# Fitting a nanobody to a DUF982 protein

A histidine sits on a helix of the DUF982 domain-containing protein from the Rhizobium/Agrobacterium group, and the starting nanobody surrounded it with aromatic and polar side chains. Every structure and binding effect described here was computed, and none was measured in the laboratory.

Target sequence: MTTSELKVAVRPLHVEIDGVGRYRQVFSVDDLAALLLGGGWPQSAKADPAFHRALATSLDAMELYIDPETAREAFVRAAHAAGMHVLPDDMAEMRKAG

Starting nanobody: EVQLQESGGGLVQAGGSLRLSCAASGRTSSIITMGWFRQAPGKEREFVAEIIWRYGITYYADSVKGRFTISRDNAKNTVYLQMNSLKPEDTAVYYCAAQGISGKSGAYWGQGTQVTVSS

The predicted pose of the binder on its target:
Amino acid sequence: MTTSELKVAVRPLHVEIDGVGRYRQVFSVDDLAALLLGGGWPQSAKADPAFHRALATSLDAMELYIDPETAREAFVRAAHAAGMHVLPDDMAEMRKAG
Amino acid sequence: EVQLQESGGGLVQAGGSLRLSCAASGRTSSIITMGWFRQAPGKEREFVAEIIWRYGITYYADSVKGRFTISRDNAKNTVYLQMNSLKPEDTAVYYCAAQGISGKSGAYWGQGTQVTVSS
């Protein structure tokens, strides 16, 4: 058994990190940390405190120090600061505008 | 509920070194990151360095990489910024900042300490 089989679940989301209109699905706080640390996250966005908080809370949630929902909320804010949409979170706001 | 106190600023010649300190007090257990920002006259406040407290993971602005080092002392709830090879463009008011667990609150800020680098 590997540690990947014991991942801490998060309320699912899709983040627009693979290009305009191209989304990647997230199921765990491990997925959140991997995206924040990966090469796809805009380098310029890593200077934003929202990014630092998202990484810190994702790591804490992986260690079960905090609620995964806290990490999810921080991740959504970091994604927004980097110019990425998140589904379903942004769907209601976009429908209001439409 | 978190108070930040900077110290260590001053006047230094180009090429010199200076160490800034920031001591946190109050509800420090809620702190998840600590770091430094700076603001030169007429410019926007800019990121300098930040440390993720529990894990010691550090981030630096490109303009200071290799010259500045952020570090921490858990026992004193203090973060340090060691600034080496200082340049006149490093002249600014340096602000300590901390982020807490609550996502709605902004960062906590210190009062700032002046760093002036003369040529």

Numbering runs sequentially along each chain, without an antibody scheme. The histidine is target H52, and it was enclosed by binder T33, F47, E50 and Y59. Nearby, CDR2 covered the target's hydrophobic L55, A56 and L59 and reached its acidic D60, while the CDR3 backbone hydrogen-bonded to target R53 and R77. Each trial mutated the current lead, initially this nanobody, and was compared with it.

## Trial 1: G100I

G100I, in CDR3, was predicted to impair binding. Binder G100 had made a backbone hydrogen bond to target R53, but with isoleucine there, the nanobody could not be placed reliably. A branched side chain may have restricted the shapes open to this version of the loop.

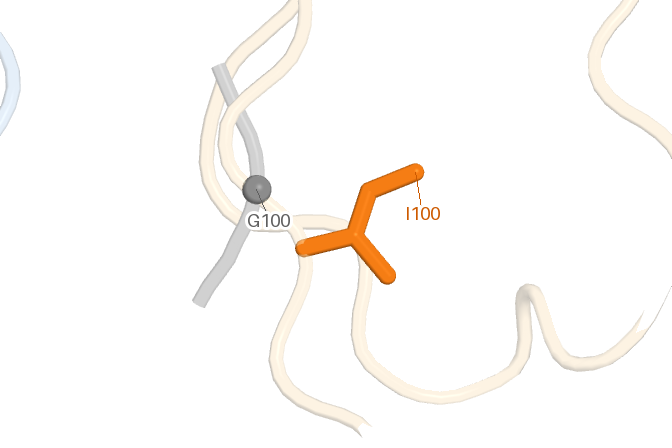
Close-up of G100I, with the old side chain gray and the new one orange; target residues, otherwise blue, are too distant to be drawn. These views use one predicted model apiece and draw its polar contacts as dashes; only those that persist from model to model count as bonds in the text.

## Trial 2: G100A

The predicted effect of G100A was strongly negative. Again, the arrangement in which the CDR3 backbone met target R53 gave way to an uncertain placement. Alanine is much smaller than isoleucine, so bulk alone is a poor explanation. The starting loop may have depended on glycine's flexibility.

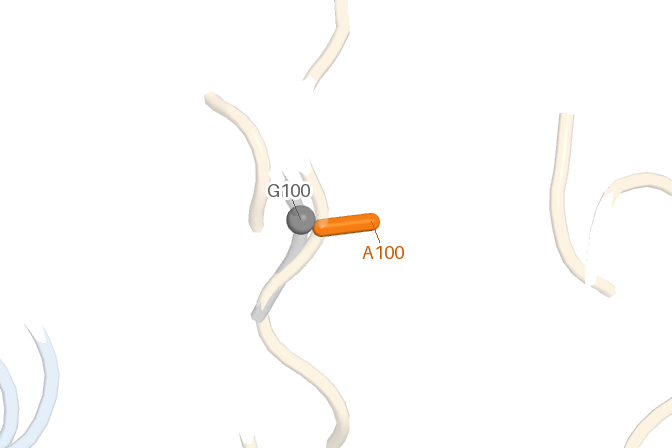
G100A laid onto the earlier design's pose, with no target residue near enough to draw.

## Trial 3: I52L+G100I+K104G

I52L+G100I+K104G was expected to enhance affinity, and it became the current lead. In CDR2, L52 rested against target L55 and A56 just as isoleucine had. In CDR3, I100 kept the backbone hydrogen bond to target R53. Binder K104 had only grazed target R77, whereas G104 bonded to R53 through its backbone.

The new glycine may have restored flexibility to the loop while removing a positive charge near the target's arginines. Neither I52L nor K104G was tried alone, so the credit cannot be divided, but the combination accommodated a mutation that had been unfavorable by itself.

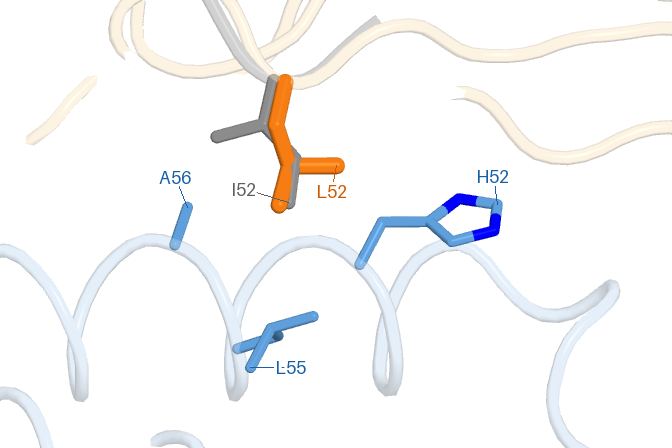
I52L beside target H52, L55 and A56.

## Trial 4: I32T+L52M+G104F

With I32T+L52M+G104F, which touched every CDR, the modelled interface deteriorated sharply. Binder I32 had leaned on target R53, binder L52 had covered target L55 and A56, and binder G104 had bonded to R53. No dependable pose emerged afterward. A phenyl ring in place of glycine could have disrupted CDR3, although the other mutations may also have contributed.

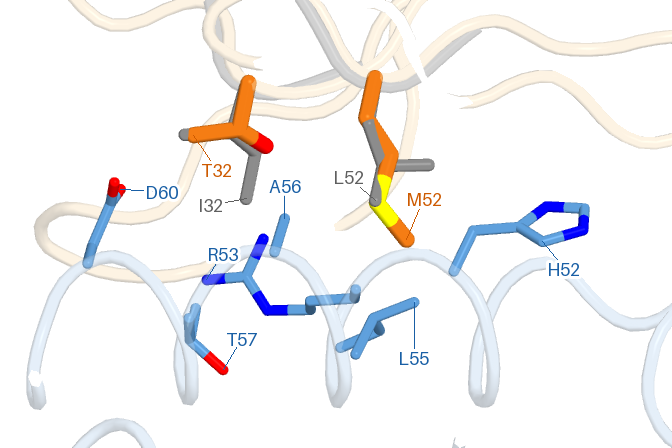
L52M and I32T laid onto the earlier pose, with target H52, R53, L55, A56, T57 and D60.

## Trial 5: Y59P

Y59P, in CDR2, was far inferior by the score. The tyrosine had lain across target K46, F51, H52 and L55, and the proline variant had no convincing placement. Proline removes the aromatic surface and constrains the backbone, and either change could have been costly.

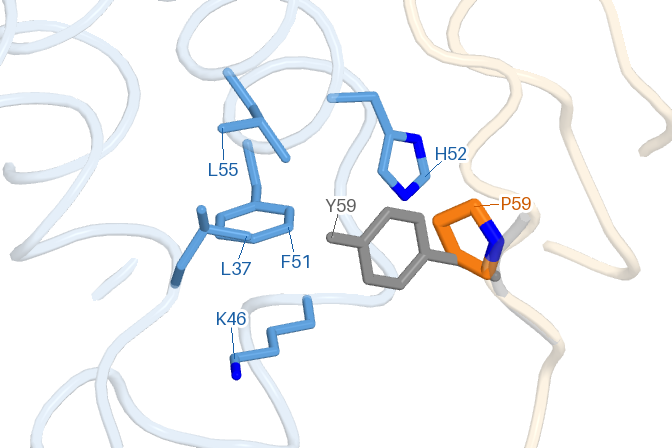
Y59P overlaid on the earlier pose, with target L37, K46, F51, H52 and L55.

## Trial 6: Y59L

Y59L was expected to reduce affinity. Leucine only brushed target L37 and L55, giving up the tyrosine's broad coverage. The surroundings shifted too: binder F37 moved from target P49 to A47 and H52, and binder E50 gained a hydrogen bond to H52. Binder I32 and T33 lost their packing against target R53 and H52, respectively. Hydrophobicity alone apparently could not replace a long, flat ring.

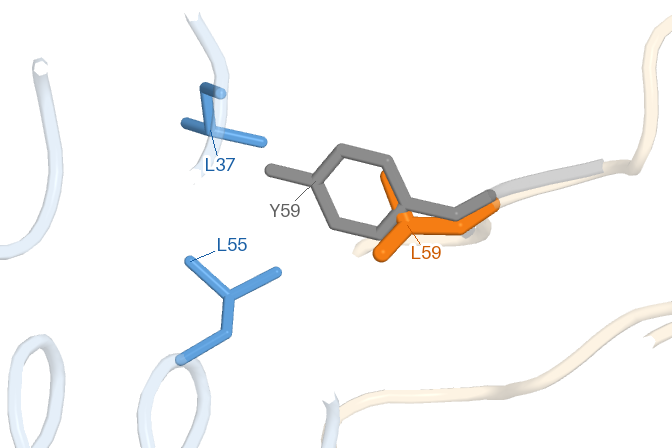
Y59L near target L37 and L55, with the old binder laid onto the new pose.

## Trial 7: R54N

R54N, also in CDR2, was predicted to impair binding severely. Arginine had formed a salt bridge with target D60 and rested against target Y65, while the variant's position on the target was uncertain. Asparagine is short and neutral, so it probably could supply neither the reach nor the charge.

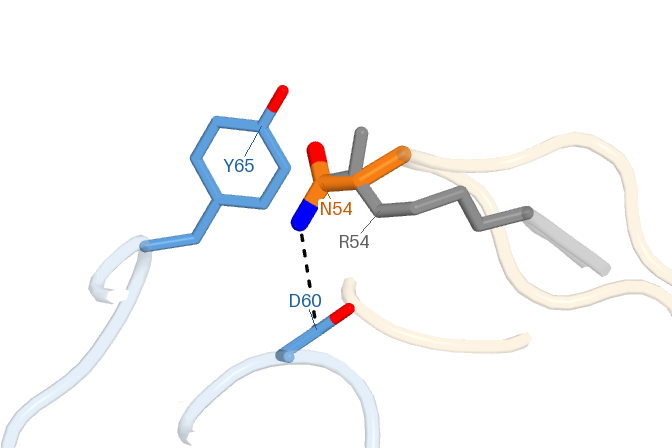
R54N with target D60 and Y65.

## Trial 8: I32W+L52N+R54I

I32W+L52N+R54I had a large negative predicted effect. It put a bulky CDR1 ring where isoleucine had met target R53, a polar amide where leucine had covered target L55 and A56, and a neutral side chain where arginine had paired with target D60. Each is a plausible liability, but no trustworthy pose was available to help separate them.

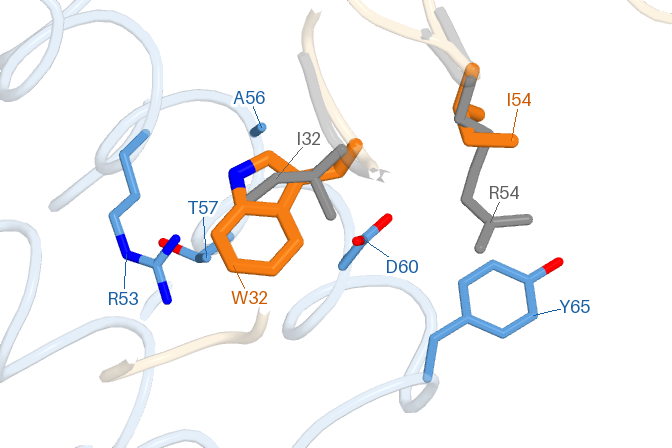
I32W and R54I laid onto the earlier pose, with target R53, A56, T57, D60 and Y65.

## Trial 9: Y59M

Y59M was inferior to the current lead by the score. Methionine kept contact with target F51 and L55 but lost K46 and H52. Binder E50 gained a hydrogen bond to target H52, while binder T33 lost its packing there and binder Y55 lost a hydrogen bond to target D60. As with leucine, a nonaromatic chain seemed to cover too little of the patch.

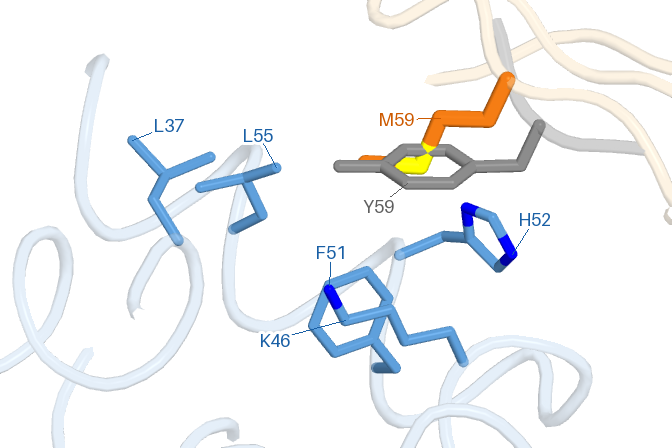
Y59M among target L37, K46, F51, H52 and L55.

## Trial 10: Y55H

Y55H was predicted to improve binding greatly and was carried forward. This CDR2 tyrosine had packed against target L59 and hydrogen-bonded to D60 and to the backbone of both residues. Histidine lay against target L59 and D60 and hydrogen-bonded to D60 and E63. Binder L52 also picked up contact with target H52.

The smaller ring, with nitrogens able to donate hydrogen bonds, probably suited this acidic stretch of helix better than a long phenol did.

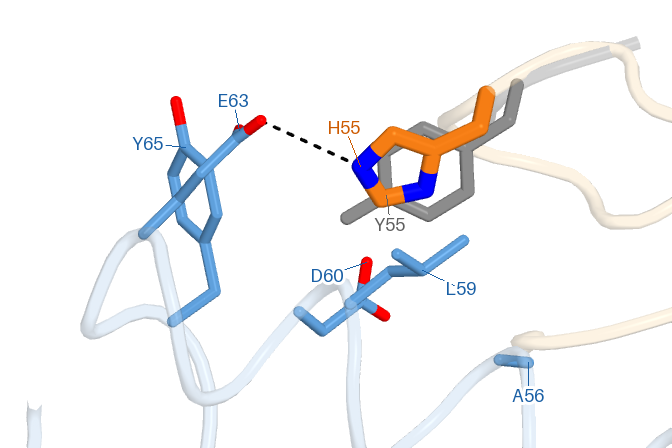
Y55H with target A56, L59, D60, E63 and Y65.

## Trial 11: S105E

S105E, in CDR3, left predicted binding essentially unchanged and was not kept. Serine had just reached target R77, and glutamate settled against it. Despite their opposite charges, no salt bridge appeared, which may explain why the closer contact made so little difference.

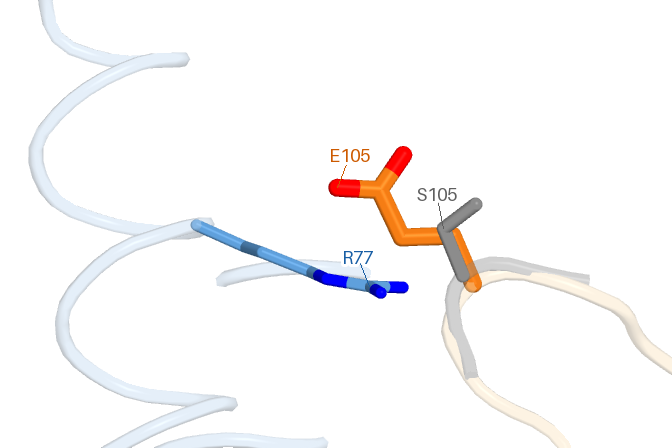
S105E beside target R77.

## Trial 12: I32L

The predicted effect of I32L, in CDR1, was neutral, so isoleucine stayed. Leucine retained the contact with target R53 and added T57, and the backbone of binder G106 gained a hydrogen bond to R53. Meanwhile, binder L52 lost contact with target H52. Either aliphatic side chain appeared adequate here.

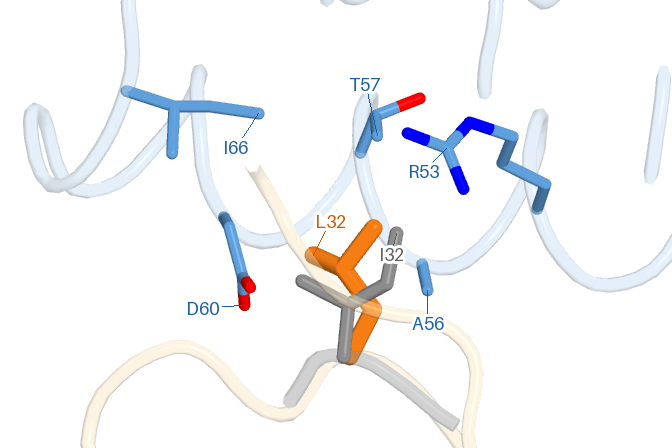
I32L with target R53, A56, T57, D60 and I66.

## Trial 13: E50S

E50S, in CDR2, was about level with the current lead by the score and was set aside. Glutamate had packed against target H52, and serine did so while adding a hydrogen bond. Elsewhere, binder R54 lost its packing against target D60. A negative charge did not seem necessary beside the target histidine.

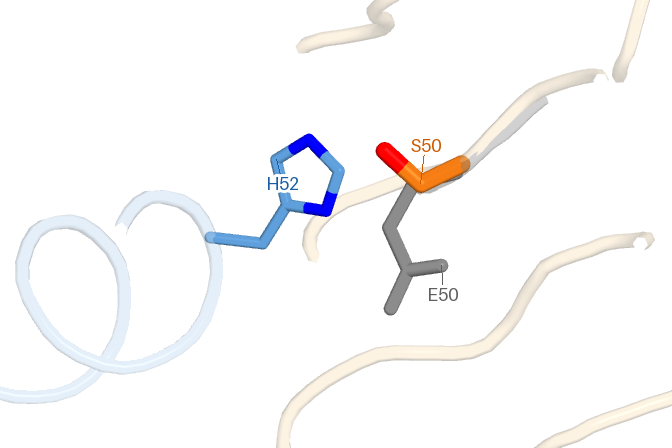
E50S next to target H52.

## Trial 14: H55Y+S102T+G104S

H55Y+S102T+G104S was expected to reduce affinity substantially. The restored tyrosine regained its bonds to the backbone of target L59 and D60 but lacked histidine's bond to E63. In CDR3, T102 skimmed target R53 as serine had, while S104 lost glycine's backbone bond to R53 and found no stable partner. Binder R54 also lost packing against target D60.

Undoing Y55H probably accounted for much of the decline, given its effect alone, although the loss of glycine may have added to it.

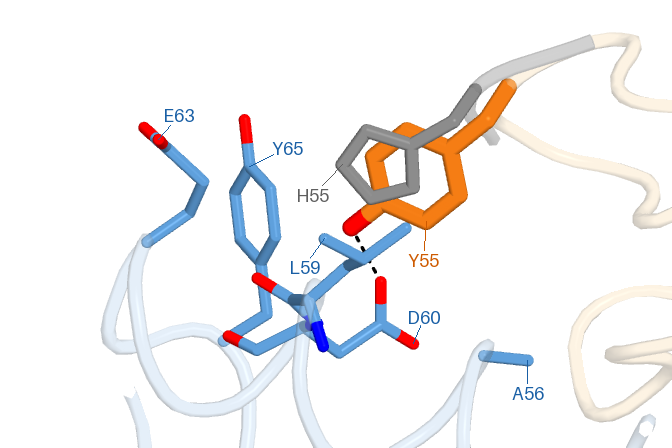
H55Y with target A56, L59, D60, E63 and Y65.

## Trial 15: R54L

The modelled interface deteriorated with R54L. Leucine still lay against target Y65, but the salt bridge and packing with target D60 disappeared. Together with R54N, this suggested that arginine served both as a nonpolar surface for Y65 and as a charged partner for D60. Leucine could fill only the first role.

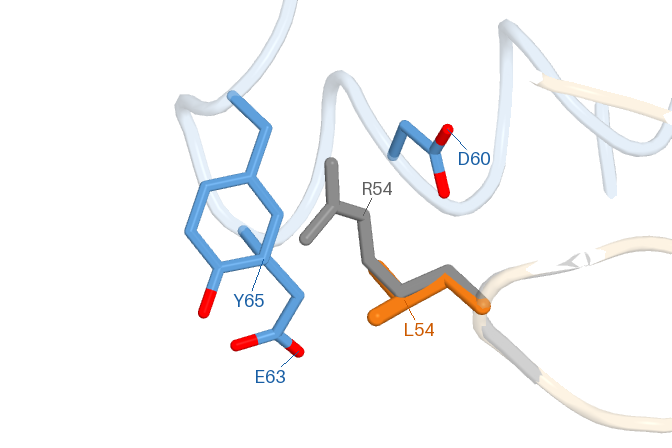
R54L near target D60, E63 and Y65.

## Trial 16: E50T+S105E

E50T+S105E had a positive predicted effect, and both mutations entered the current lead. Binder T50 packed against target H52 as glutamate had. Binder E105 made only glancing contact with target R53 and R77, where serine had grazed R77.

Because S105E alone had been neutral, the gain probably came from E50T or from the pairing. Threonine's extra methyl group might fit beside the histidine better than serine did, but the contacts did not reveal a clear cause.

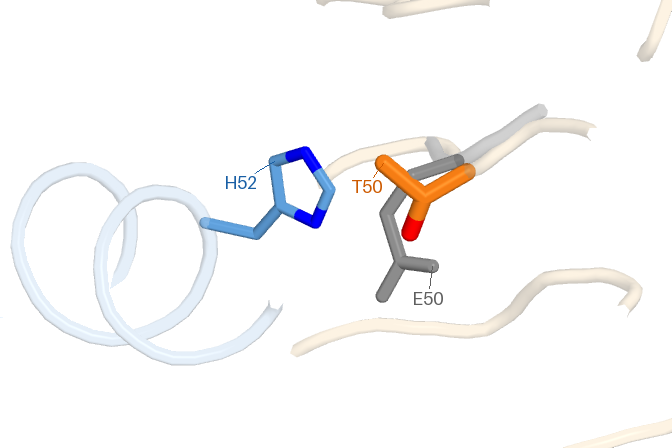
E50T beside target H52.

## Trial 17: I101L+A107Q

I101L+A107Q, both in CDR3, made no appreciable difference to expected affinity and was not adopted. Leucine preserved the contact with target I66 but lost isoleucine's backbone hydrogen bond to target R53. Glutamine reached target P49, whereas alanine had made no consistent contact. The gain and loss may have offset each other.

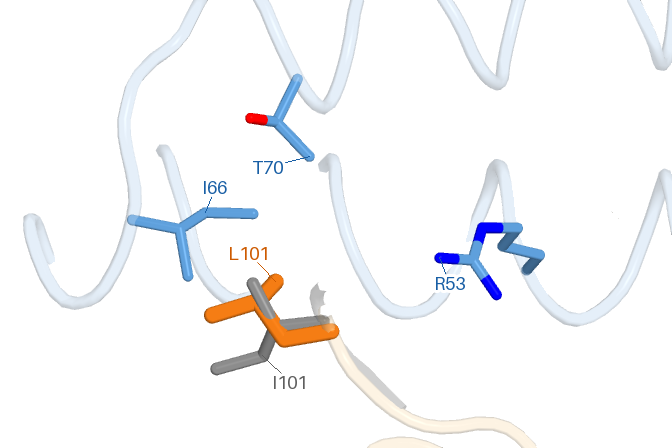
I101L with target R53, I66 and T70.

## Trial 18: Y59S+Q99R+S102N

Y59S+Q99R+S102N was predicted to impair binding heavily. Binder Y59 had spanned target K46, F51, H52 and L55. In CDR3, Q99 had bonded to the backbone of target P49, and S102 had lightly touched target R53. The variant could not be positioned with confidence. Losing the ring fits the earlier Y59 results, though a new arginine near the basic target R53 could also have hurt.

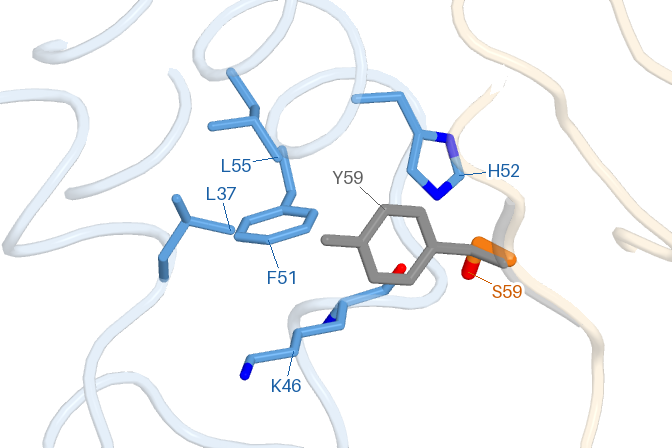
Y59S laid onto the earlier pose, with target L37, K46, F51, H52 and L55.

## Trial 19: L52I+I100A+E105I

With L52I+I100A+E105I, predicted binding held steady, and the current lead was retained. Binder I52 contacted target H52 and A56 instead of L55 and A56, while binder I57 picked up L55 and binder I32 reached A56. Binder I105 remained peripheral, brushing target A50 as well as R53 and R77.

Binder A100 kept the backbone bond to target R53. Alanine had been very unfavorable here in the starting nanobody, so its effect apparently depended on the surrounding sequence, perhaps on binder G104.

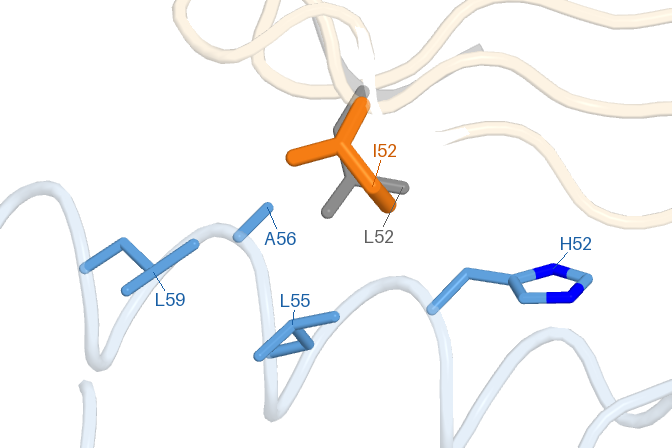
L52I with target H52, L55, A56 and L59.

## The final design

The best design came from trial 16. It carried E50T+I52L+Y55H+G100I+K104G+S105E, had a confidently modelled interface, and was predicted to bind far better than the start.

Final sequence: EVQLQESGGGLVQAGGSLRLSCAASGRTSSIITMGWFRQAPGKEREFVATILWRHGITYYADSVKGRFTISRDNAKNTVYLQMNSLKPEDTAVYYCAAQIISGGEGAYWGQGTQVTVSS

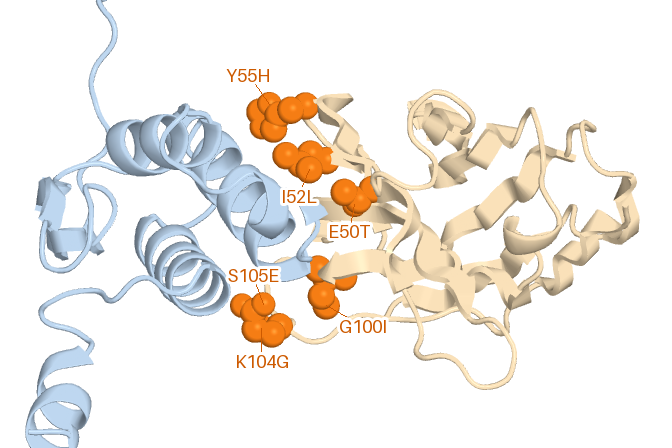
The whole final complex, with the target pale blue, the binder pale orange and side chains that differ from the start as orange spheres.

## What this target wants from a binder

The predictions favor a CDR2 that matches both the acidic and the hydrophobic parts of the site. On the acidic side, binder R54 supplied a salt bridge to target D60, and binder H55 hydrogen-bonded to the same residue. Histidine's bond to target E63 was absent from the final model, so it may be dispensable. On the hydrophobic side, the preference is for tyrosine at binder position 59 and leucine or isoleucine at 52. Around target H52, the best model placed a compact T50 alongside binder T33 and F47.

In CDR3, the predictions favor a loop that offers its backbone to target R53, as binder I100, I101 and G104 did. Side-chain identity appeared to matter less at binder position 105, and extra contacts at the edge brought no clear benefit.

The models argue against removing the ring of binder Y59, neutralizing R54 or returning H55 to tyrosine. They also discourage replacing binder G100 on its own, since every design with glycine at neither 100 nor 104 fared worse than its lead.